Q: The target is a bacterial transcriptional regulator of the ArsR family, and the binder is a 66-residue minibinder.

Target sequence: MRPDGPRHSYELYIRASAGAVWAVLTDDAKTPLYQHFNMRSQSEFRVGGAVSWLMGEMTAVAGVIEEFVPPARMVMRFRALWSPEVAADKPSRVTWELTPLAENACRLRLIHDDFGGETATAATVTDGWPEALSRLKTLVETGEPFFLPARG

Starting binder: MKEYLPYFTEEEKADLRANRDLLREAKKAGKSEEFAERAKPNPEKYLLYRFAAENADEFLEALEEE

In silico complex, binder last:
């Protein structure tokens, strides 16, 4: 068992340059086109910069950028706020890594870890990342957002 | 606001419409988390219900227009 709780790791290949993917990841106007719940963001993209993810005016995540190495790597401290249980958790870490593979191809890895144990946050973040990453890939590759259909 | 409606099921929308006065009261009183307890133990439903309560007037207006 990992002493810091689980490590959620996702890896996908994108038919776009690392720079093109990075441009979308660091543009708050694009966040609602791919992120889970169509969340929007407000970000200061620099080391020490504050990040907020919101649904309307409700702040669901507050973060701080710990590493920012364009166009390859960004590390964010992630504090979930949507319930008292997750808000009480230690902030966790989200890492974005882009590896160029060719002029129009790259690999994206997302790592969410450092939960400090088997926290409420660790238990609840697993389903959103596959949606967000799939939607990000579609947006970058086609120029068109992929919005999920209404749930019945 | 309309961009969030696809994440709610029809049953959740009906429940929130039926409880519109409680939803507005929860916003007014700053008790969106208390309202969201109705959604437990489902954590995504909790988030959605809390969101609806925090934005009750806009949310209910969007439901009416749908």
């Amino acid at each position: 068992m990992r002493p810091d709780g689980p490590r959620h790791s996702y890896e996908l290949y994108i038919r776009a340059s690392a720079g093109a993917v990075w441009a979308v990841l660091t543009d708050d106007a694009k966040t609602p086109l791919y992120q889970h719940f169509n969340m929007r963001s407000q970000s200061e993209f620099r080391v020490g910069g504050a990040v907020s993810w919101l649904m309307g005016e409700m702040t669901a995540v507050a973060g701080v950028i710990e590493e920012f190495v364009p166009p390859a790597r960004m590390v964010m401290r992630f504090r979930a706020l949507w319930s008292p249980e997750v808000a009480a958790d230690k902030p966790s870490r989200v890492t974005w890594e882009l590896t160029p593979l060719a002029e129009n191809a790259c690999r994206l890895r997302l790592i969410h870890d450092d939960f400090g144990g088997e926290t409420a946050t660790a238990a609840t973040v697993t389903d959103g990342w596959p949606e967000a990453l799939s939607r990000l890939k579609t947006l970058v590759e086609t120029g068109e957002p992929f919005f999920l259909p209404a749930r019945g | 606001m309309k961009e969030y409606l696809p994440y709610f099921t029809e049953e959740e929308k009906a429940d929130l419409r039926a409880n519109r006065d409680l939803l507005r009261e929860a916003k007014k009183a700053g008790k969106s988390e208390e309202f969201a307890e109705r959604a437990k133990p489902n954590p995504e439903k909790y988030l959605l219900y809390r969101f609806a309560a925090e934005n009750a007037d806009e949310f209910l207006e969007a439901l009416e227009e749908e």

How does the binder sit?

A: Every structure and binding effect here is computed, not measured. The binder's fourth helix lies across the target's Phe37, Met55, Met58 and Trp82, while its first helix meets the target around Asn38 and Ala150. This design is the incumbent, against which candidates are compared, and swaps carry forward only if their candidate beats it.

Q: Take arginine in place of Glu10, glutamate in place of Leu48 and glycine in place of Phe51. The old residues touch the target's Gly152, its Phe37, and its Met55 and Met58, respectively.

A: Computed binding drops sharply, and no reliable pose emerges. Putting charge beside an aromatic ring and stripping cover from the methionines probably both cost nonpolar packing.

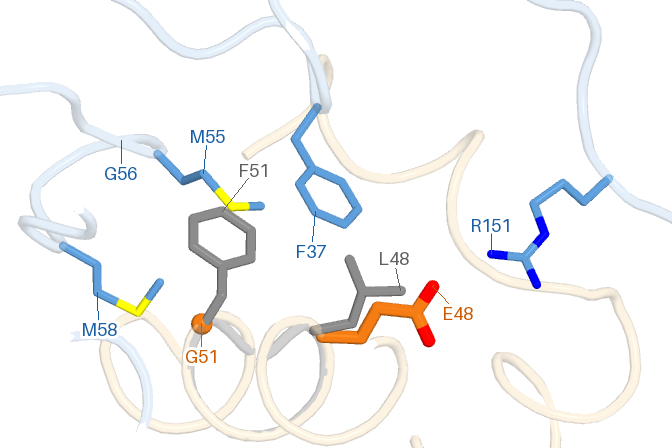
Glu48 and Gly51 overlaid on the incumbent's pose near target Phe37, Met55 and Met58, with old side chains gray, new ones orange and target residues blue. Dashes in these pictures mark polar contacts in a single prediction; the text follows the consensus of the predictions, so the two can differ.

Q: What about aspartate in place of both Glu44, which rests on target Phe37, and Glu54, which rests on target Met58?

A: The modelled interaction gets weaker, and the binder's placement is uncertain. Aspartate keeps the charge but has less hydrocarbon to lay against these nonpolar partners, which may matter.

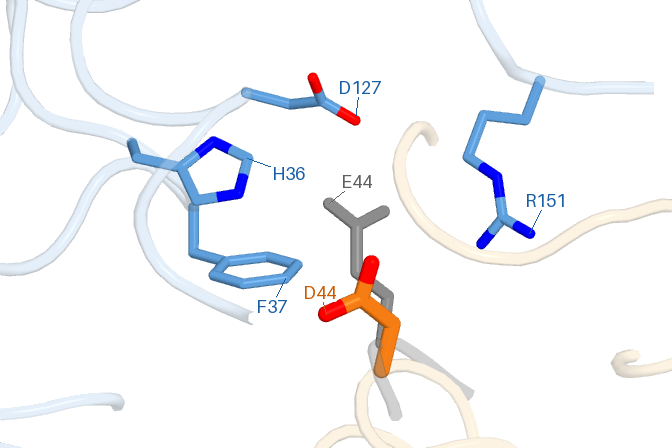
Aspartate in place of Glu44, near target His36 and Phe37.

Q: Consider lysine in place of Tyr7, tyrosine in place of Pro43 and histidine in place of Asn55. Tyr7 packs against target Phe37 and Asn38 and hydrogen-bonds to Phe37, Glu131, Arg135 and Arg151. Pro43 meets target Thr124, and Asn55 grazes target Met55, Glu57 and Met58.

A: These are predicted to impair binding severely, leaving no trustworthy pose. Losing the ring beside Phe37 is one plausible cause.

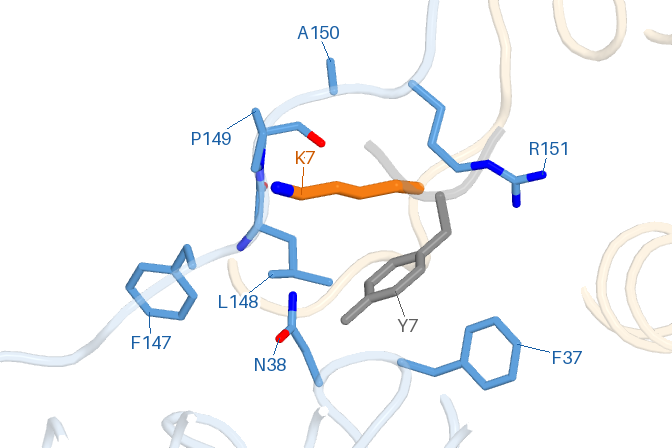
Lys7 overlaid on the incumbent's pose, near target Phe37 and Asn38.

Q: And leucine in place of Glu10, valine in place of Glu33 and tyrosine in place of Arg50? The glutamates touch target Gly152 and Pro84, respectively. Arg50 lies against target Met58 and Trp82, hydrogen-bonding to the backbone of Leu81 and Trp82.

A: Computed binding goes down, without a settled pose. Tyrosine probably cannot reproduce the bonds that arginine's several donor groups offer that backbone.

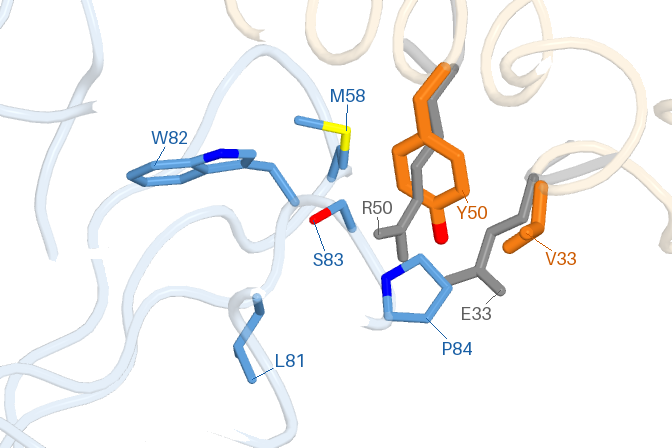
Tyr50 and Val33, near target Leu81, Trp82 and Pro84.

Q: Suppose we put glutamate in place of Pro6, proline in place of Phe8 and serine in place of Glu54. Pro6 touches target Ala150 and bonds backbone to backbone with Arg151, which Phe8 brushes. Glu54 meets target Met58.

A: The modelled interaction gets much weaker, and its geometry is unclear. Moving a proline may reshape the end of the binder's first helix.

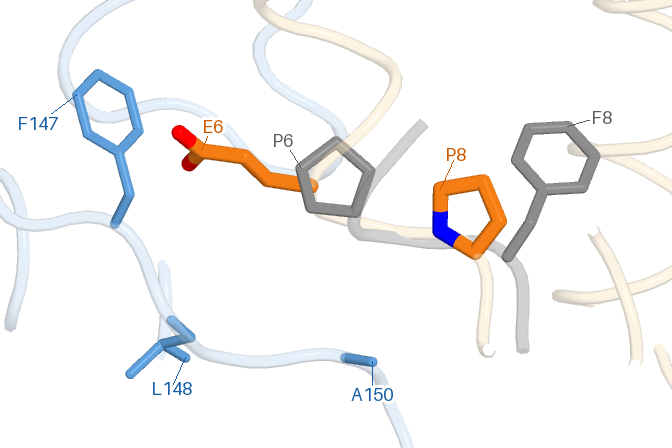
Glu6 and Pro8, near target Leu148 and Ala150.

Q: How about glutamine in place of Tyr46 and aspartate in place of Leu47? Tyr46 covers target Ser83 and Pro84, while Leu47 sits among target Phe37, Met55, Met58 and Trp82.

A: The pair is expected to hurt badly, and no dependable pose remains. Burying a carboxylate among greasy side chains is costly, so aspartate is the likelier culprit.

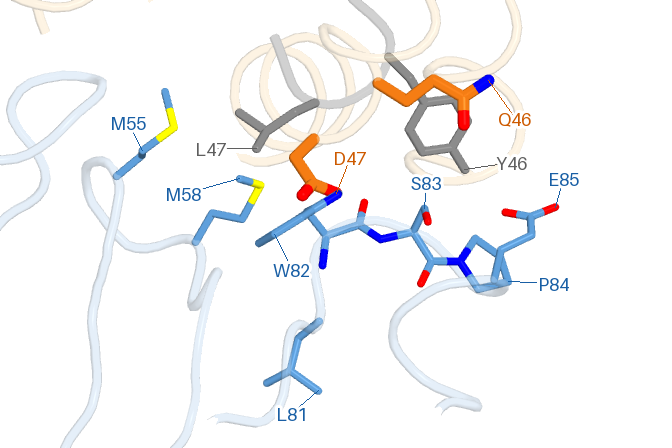
Asp47 and Gln46 overlaid on the incumbent's pose, near target Met58, Trp82 and Pro84.

Q: What happens with histidine in place of Tyr4 and glutamine in place of Glu33? Tyr4 contacts target Phe37, Asn38 and Met55 and hydrogen-bonds to Gly56's backbone. Glu33 touches target Pro84.

A: Predicted binding falls, with the binder's position in doubt. A smaller, more polar ring may cover this patch less well.

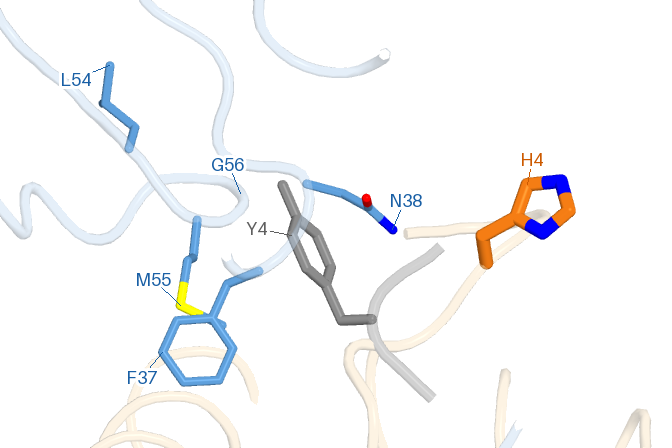
His4 overlaid on the incumbent's pose, near target Phe37, Asn38 and Met55.

Q: Take tyrosine in place of Leu47, from the target's Phe37, Met55, Met58 and Trp82 cluster, and leucine in place of Phe51, which covers both methionines.

A: The modelled interaction weakens. Tyr47 reaches target Thr59 and Ala60 and hydrogen-bonds to the backbone of Thr59 and Leu81, but leaves Phe37. Leu51 keeps both methionines. The binder's first helix loses its backbone bonds to target Arg151, suggesting that the larger ring gains contacts at a cost elsewhere.

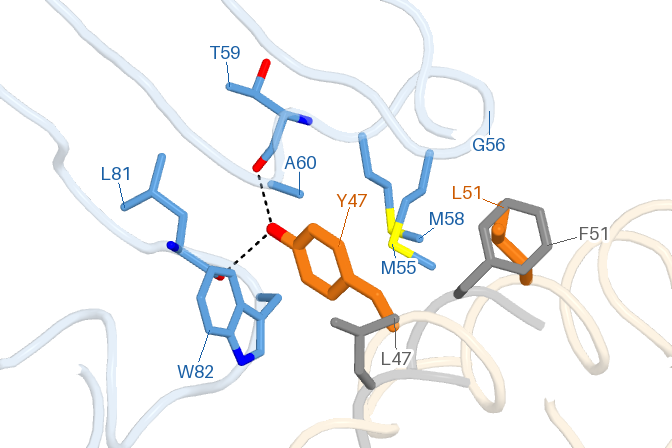
Tyr47 and Leu51, near target Met55, Met58, Thr59 and Trp82.

Q: What of tyrosine in place of Lys40, glycine in place of Leu48 and serine in place of Asn55? Lys40 forms a salt bridge with target Glu85, Leu48 leans on target Phe37, and Asn55 skims the target around Glu57.

A: They are predicted to impair binding, and no pose is convincing. Tyrosine cannot make the salt bridge, and glycine offers no side chain to pack, so either could contribute.

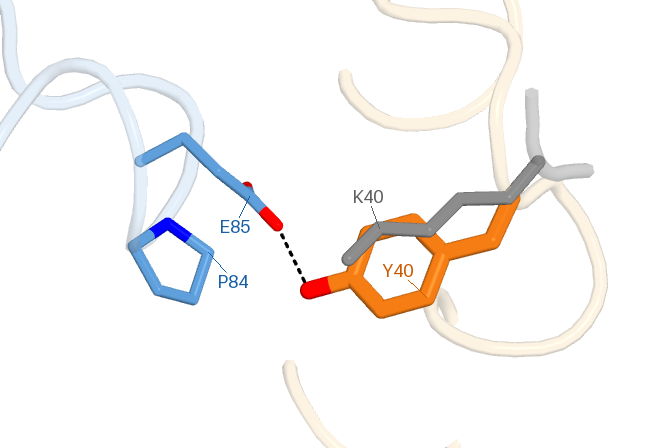
Tyrosine in place of Lys40, near target Pro84 and Glu85.

Q: Consider phenylalanine in place of Leu48, alanine in place of Arg50 and tyrosine in place of Phe51. On the target, the old residues hold Phe37; Met58 and the Leu81–Trp82 loop; and both methionines, respectively.

A: Computed binding goes far down, with no credible pose. Alanine cannot supply arginine's hydrogen bonds, and the bulkier neighbors may crowd the interface.

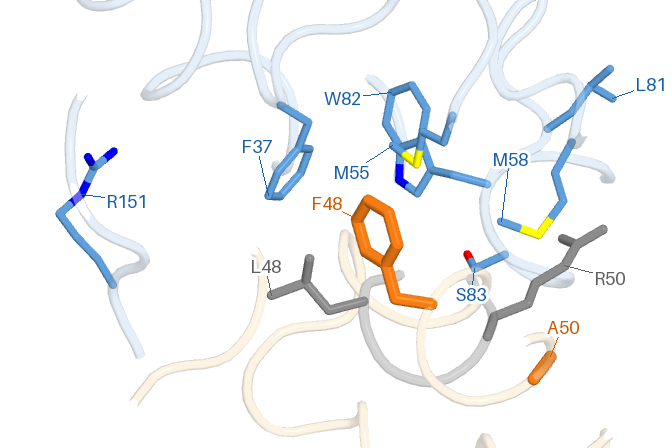
Phe48 and Ala50, near target Phe37, Leu81 and Trp82.

Q: And arginine in place of Lys40, valine in place of Leu47 and isoleucine in place of Arg50? The originals engage the target's Glu85, its nonpolar cluster and its Leu81–Trp82 backbone, respectively.

A: This combination is expected to hurt. The binder shifts, and neither Arg40 nor Ile50 holds a steady contact. Val47 keeps target Met58 and Trp82, adding a backbone bond to the latter, but loses Phe37 and Met55. Shorter side chains at 47 and 50 probably anchor the helix less firmly.

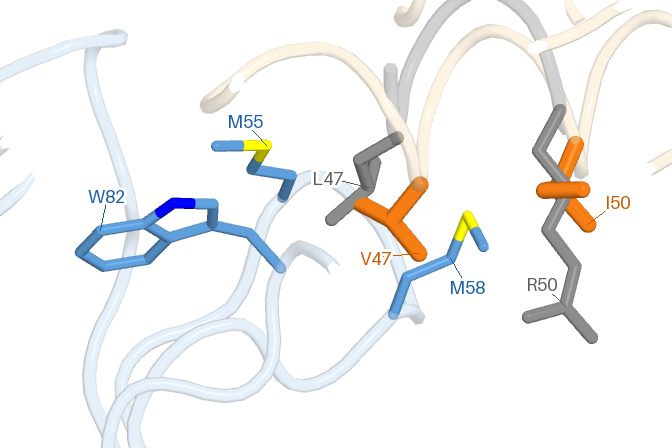
Val47 and Ile50 near target Met55, Met58 and Trp82, with the old binder overlaid on the new pose.

Q: How about phenylalanine in place of Tyr4, which touches target Phe37, Asn38, Met55 and Gly56, and isoleucine in place of Leu47, in the nonpolar cluster?

A: Computed binding is essentially unchanged, so the incumbent stays. Phe4 keeps target Phe37 and Met55 but loses Asn38 and the Gly56 bond. Ile47 gives up Met58, and binder Pro43 leaves target Thr124. Similar size and nonpolar character apparently preserve enough packing.

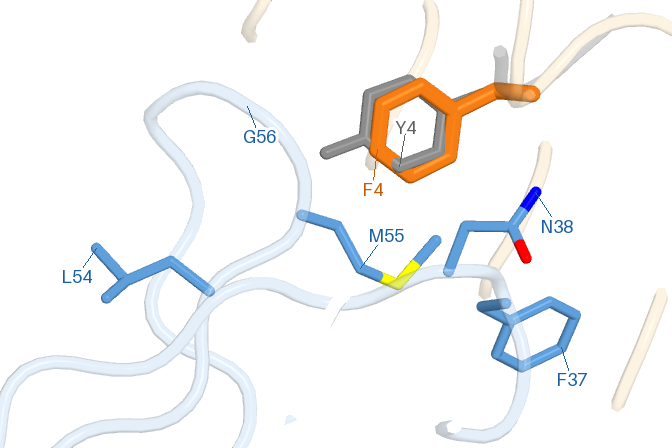
Phenylalanine in place of Tyr4, near target Phe37, Met55 and Gly56.

Q: Suppose we put proline in place of both Glu3, whose backbone bonds to target Asn38, and Tyr46, which covers target Ser83 and Pro84.

A: A large loss of binding is predicted, and the pose is unresolved. Proline lacks a backbone NH and could distort either helix, while the ring over Pro84 also disappears.

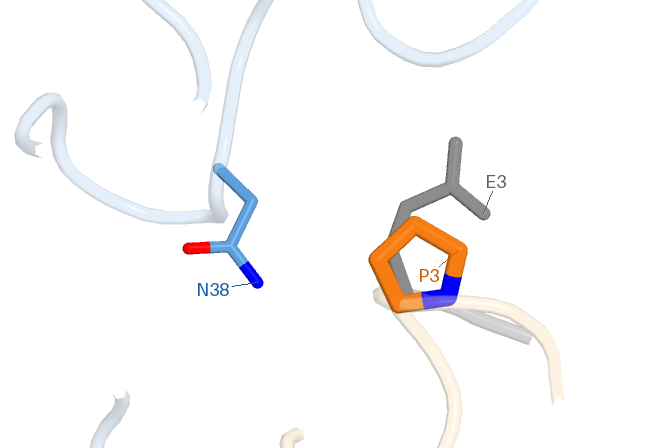
Pro3 overlaid on the incumbent's pose, near target Asn38.

Q: Take phenylalanine in place of Tyr7, isoleucine in place of Leu47 and methionine in place of Phe51. Tyr7 packs against target Phe37 and Asn38 amid hydrogen bonds, Leu47 fills the nonpolar cluster, and Phe51 covers its methionines.

A: The modelled interaction gets stronger, and this candidate becomes the incumbent. Phe7 keeps the packing without the hydrogen bonds, Ile47 touches only Phe37 and Trp82, and Met51 retains both methionines. Binder Pro6 and Asn55 gain bonds to the backbone of target Ala150 and Met55, respectively, while Glu3 loses its bond. Flexible methionine may let the helix settle, but the contacts do not single out a cause.

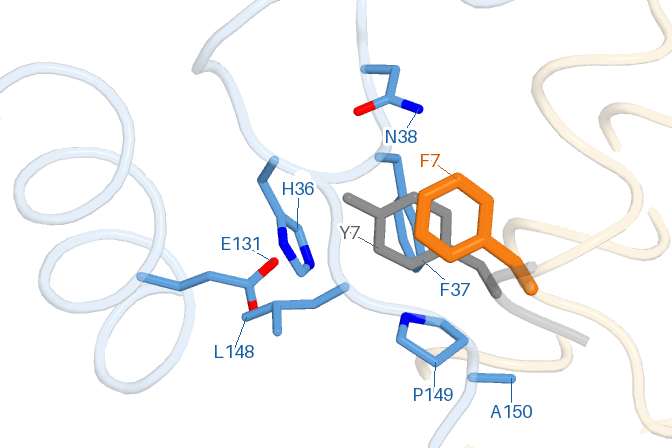
Phenylalanine in place of Tyr7, near target Phe37, Asn38 and Glu131.

Q: From that incumbent, what about leucine in place of Ile47, which touches target Phe37 and Trp82, and threonine in place of Glu54, which touches target Met58?

A: Computed binding goes up, and both swaps join the incumbent. Leu47 regains target Met55 and Met58 and adds Met39, while Thr54 meets Glu57 as well as Met58. Leucine, branching farther from the backbone, seems to fill the cluster better. Threonine may add methyl packing that aspartate and serine lack, while removing a negative charge near Glu57. Neither swap is tested alone.

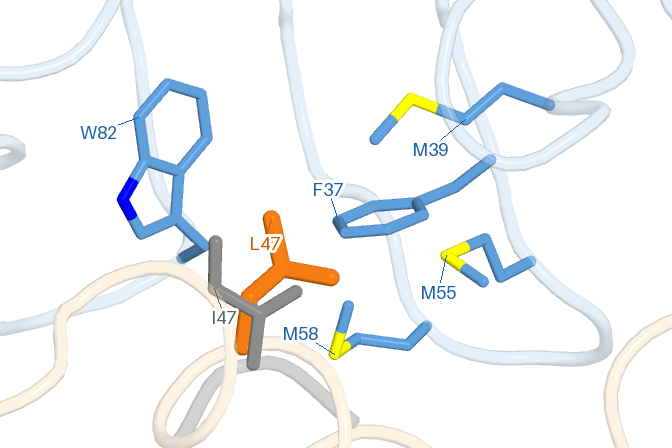
Leucine in place of Ile47, among target Phe37, Met39, Met55, Met58 and Trp82.

Q: And proline in place of Lys45, which grazes target Ala150, with valine in place of Leu47, which spans that cluster?

A: These are predicted to impair binding greatly. Val47 reaches only target Trp82, and Pro45 merely brushes Arg151. Binder Glu44 trades a hydrogen bond to target His36 for a salt bridge with Arg151. Valine looks too short, and proline may also strain the helix.

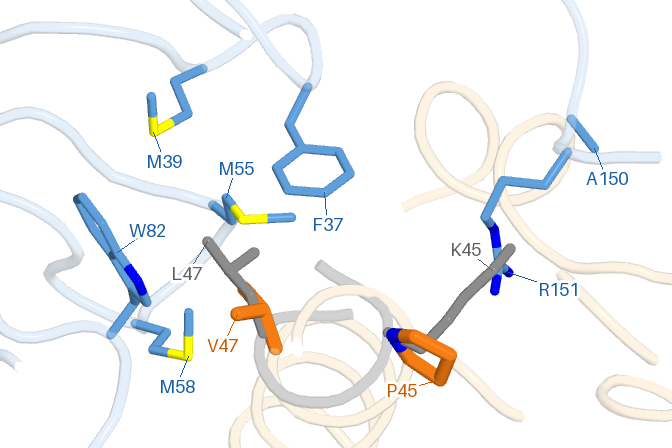
Val47 and Pro45, near target Trp82, Ala150 and Arg151.

Q: Which design comes out best overall?

A: The incumbent carrying Phe7, Met51 and Thr54, with leucine restored at 47. Its predicted binding is far stronger than the starting design's, and its modelled interface is confident.

Final binder: MKEYLPFFTEEEKADLRANRDLLREAKKAGKSEEFAERAKPNPEKYLLYRMAATNADEFLEALEEE

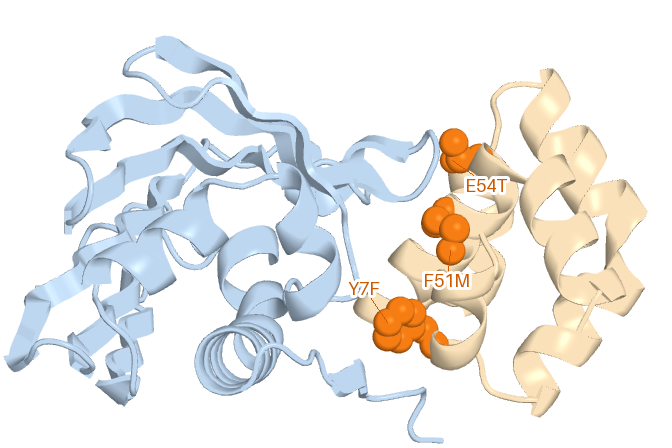
The final complex, with the target pale blue, the binder pale orange and side chains that differ from the start as orange spheres.

Q: What does this target want from a binder?

A: The predictions favor nonpolar cover for the target's Phe37, Met39, Met55, Met58 and Trp82. On the binder, that means leucine at 47 and 48, methionine at 51, and aromatic rings at 4 and 7, where the hydroxyls appear dispensable. Around that core, they favor Arg50 bonding to the target's Leu81–Trp82 backbone, Lys40 pairing with its Glu85, Tyr46 over its Pro84, Glu44 beside its His36 and Phe37, and Thr54 beside its Glu57.

They disfavor charge or glycine in the nonpolar core, valine or tyrosine at 47, replacing Arg50, and new prolines in or beside the contacting helices. Because every candidate combines swaps, each single-position preference remains an inference.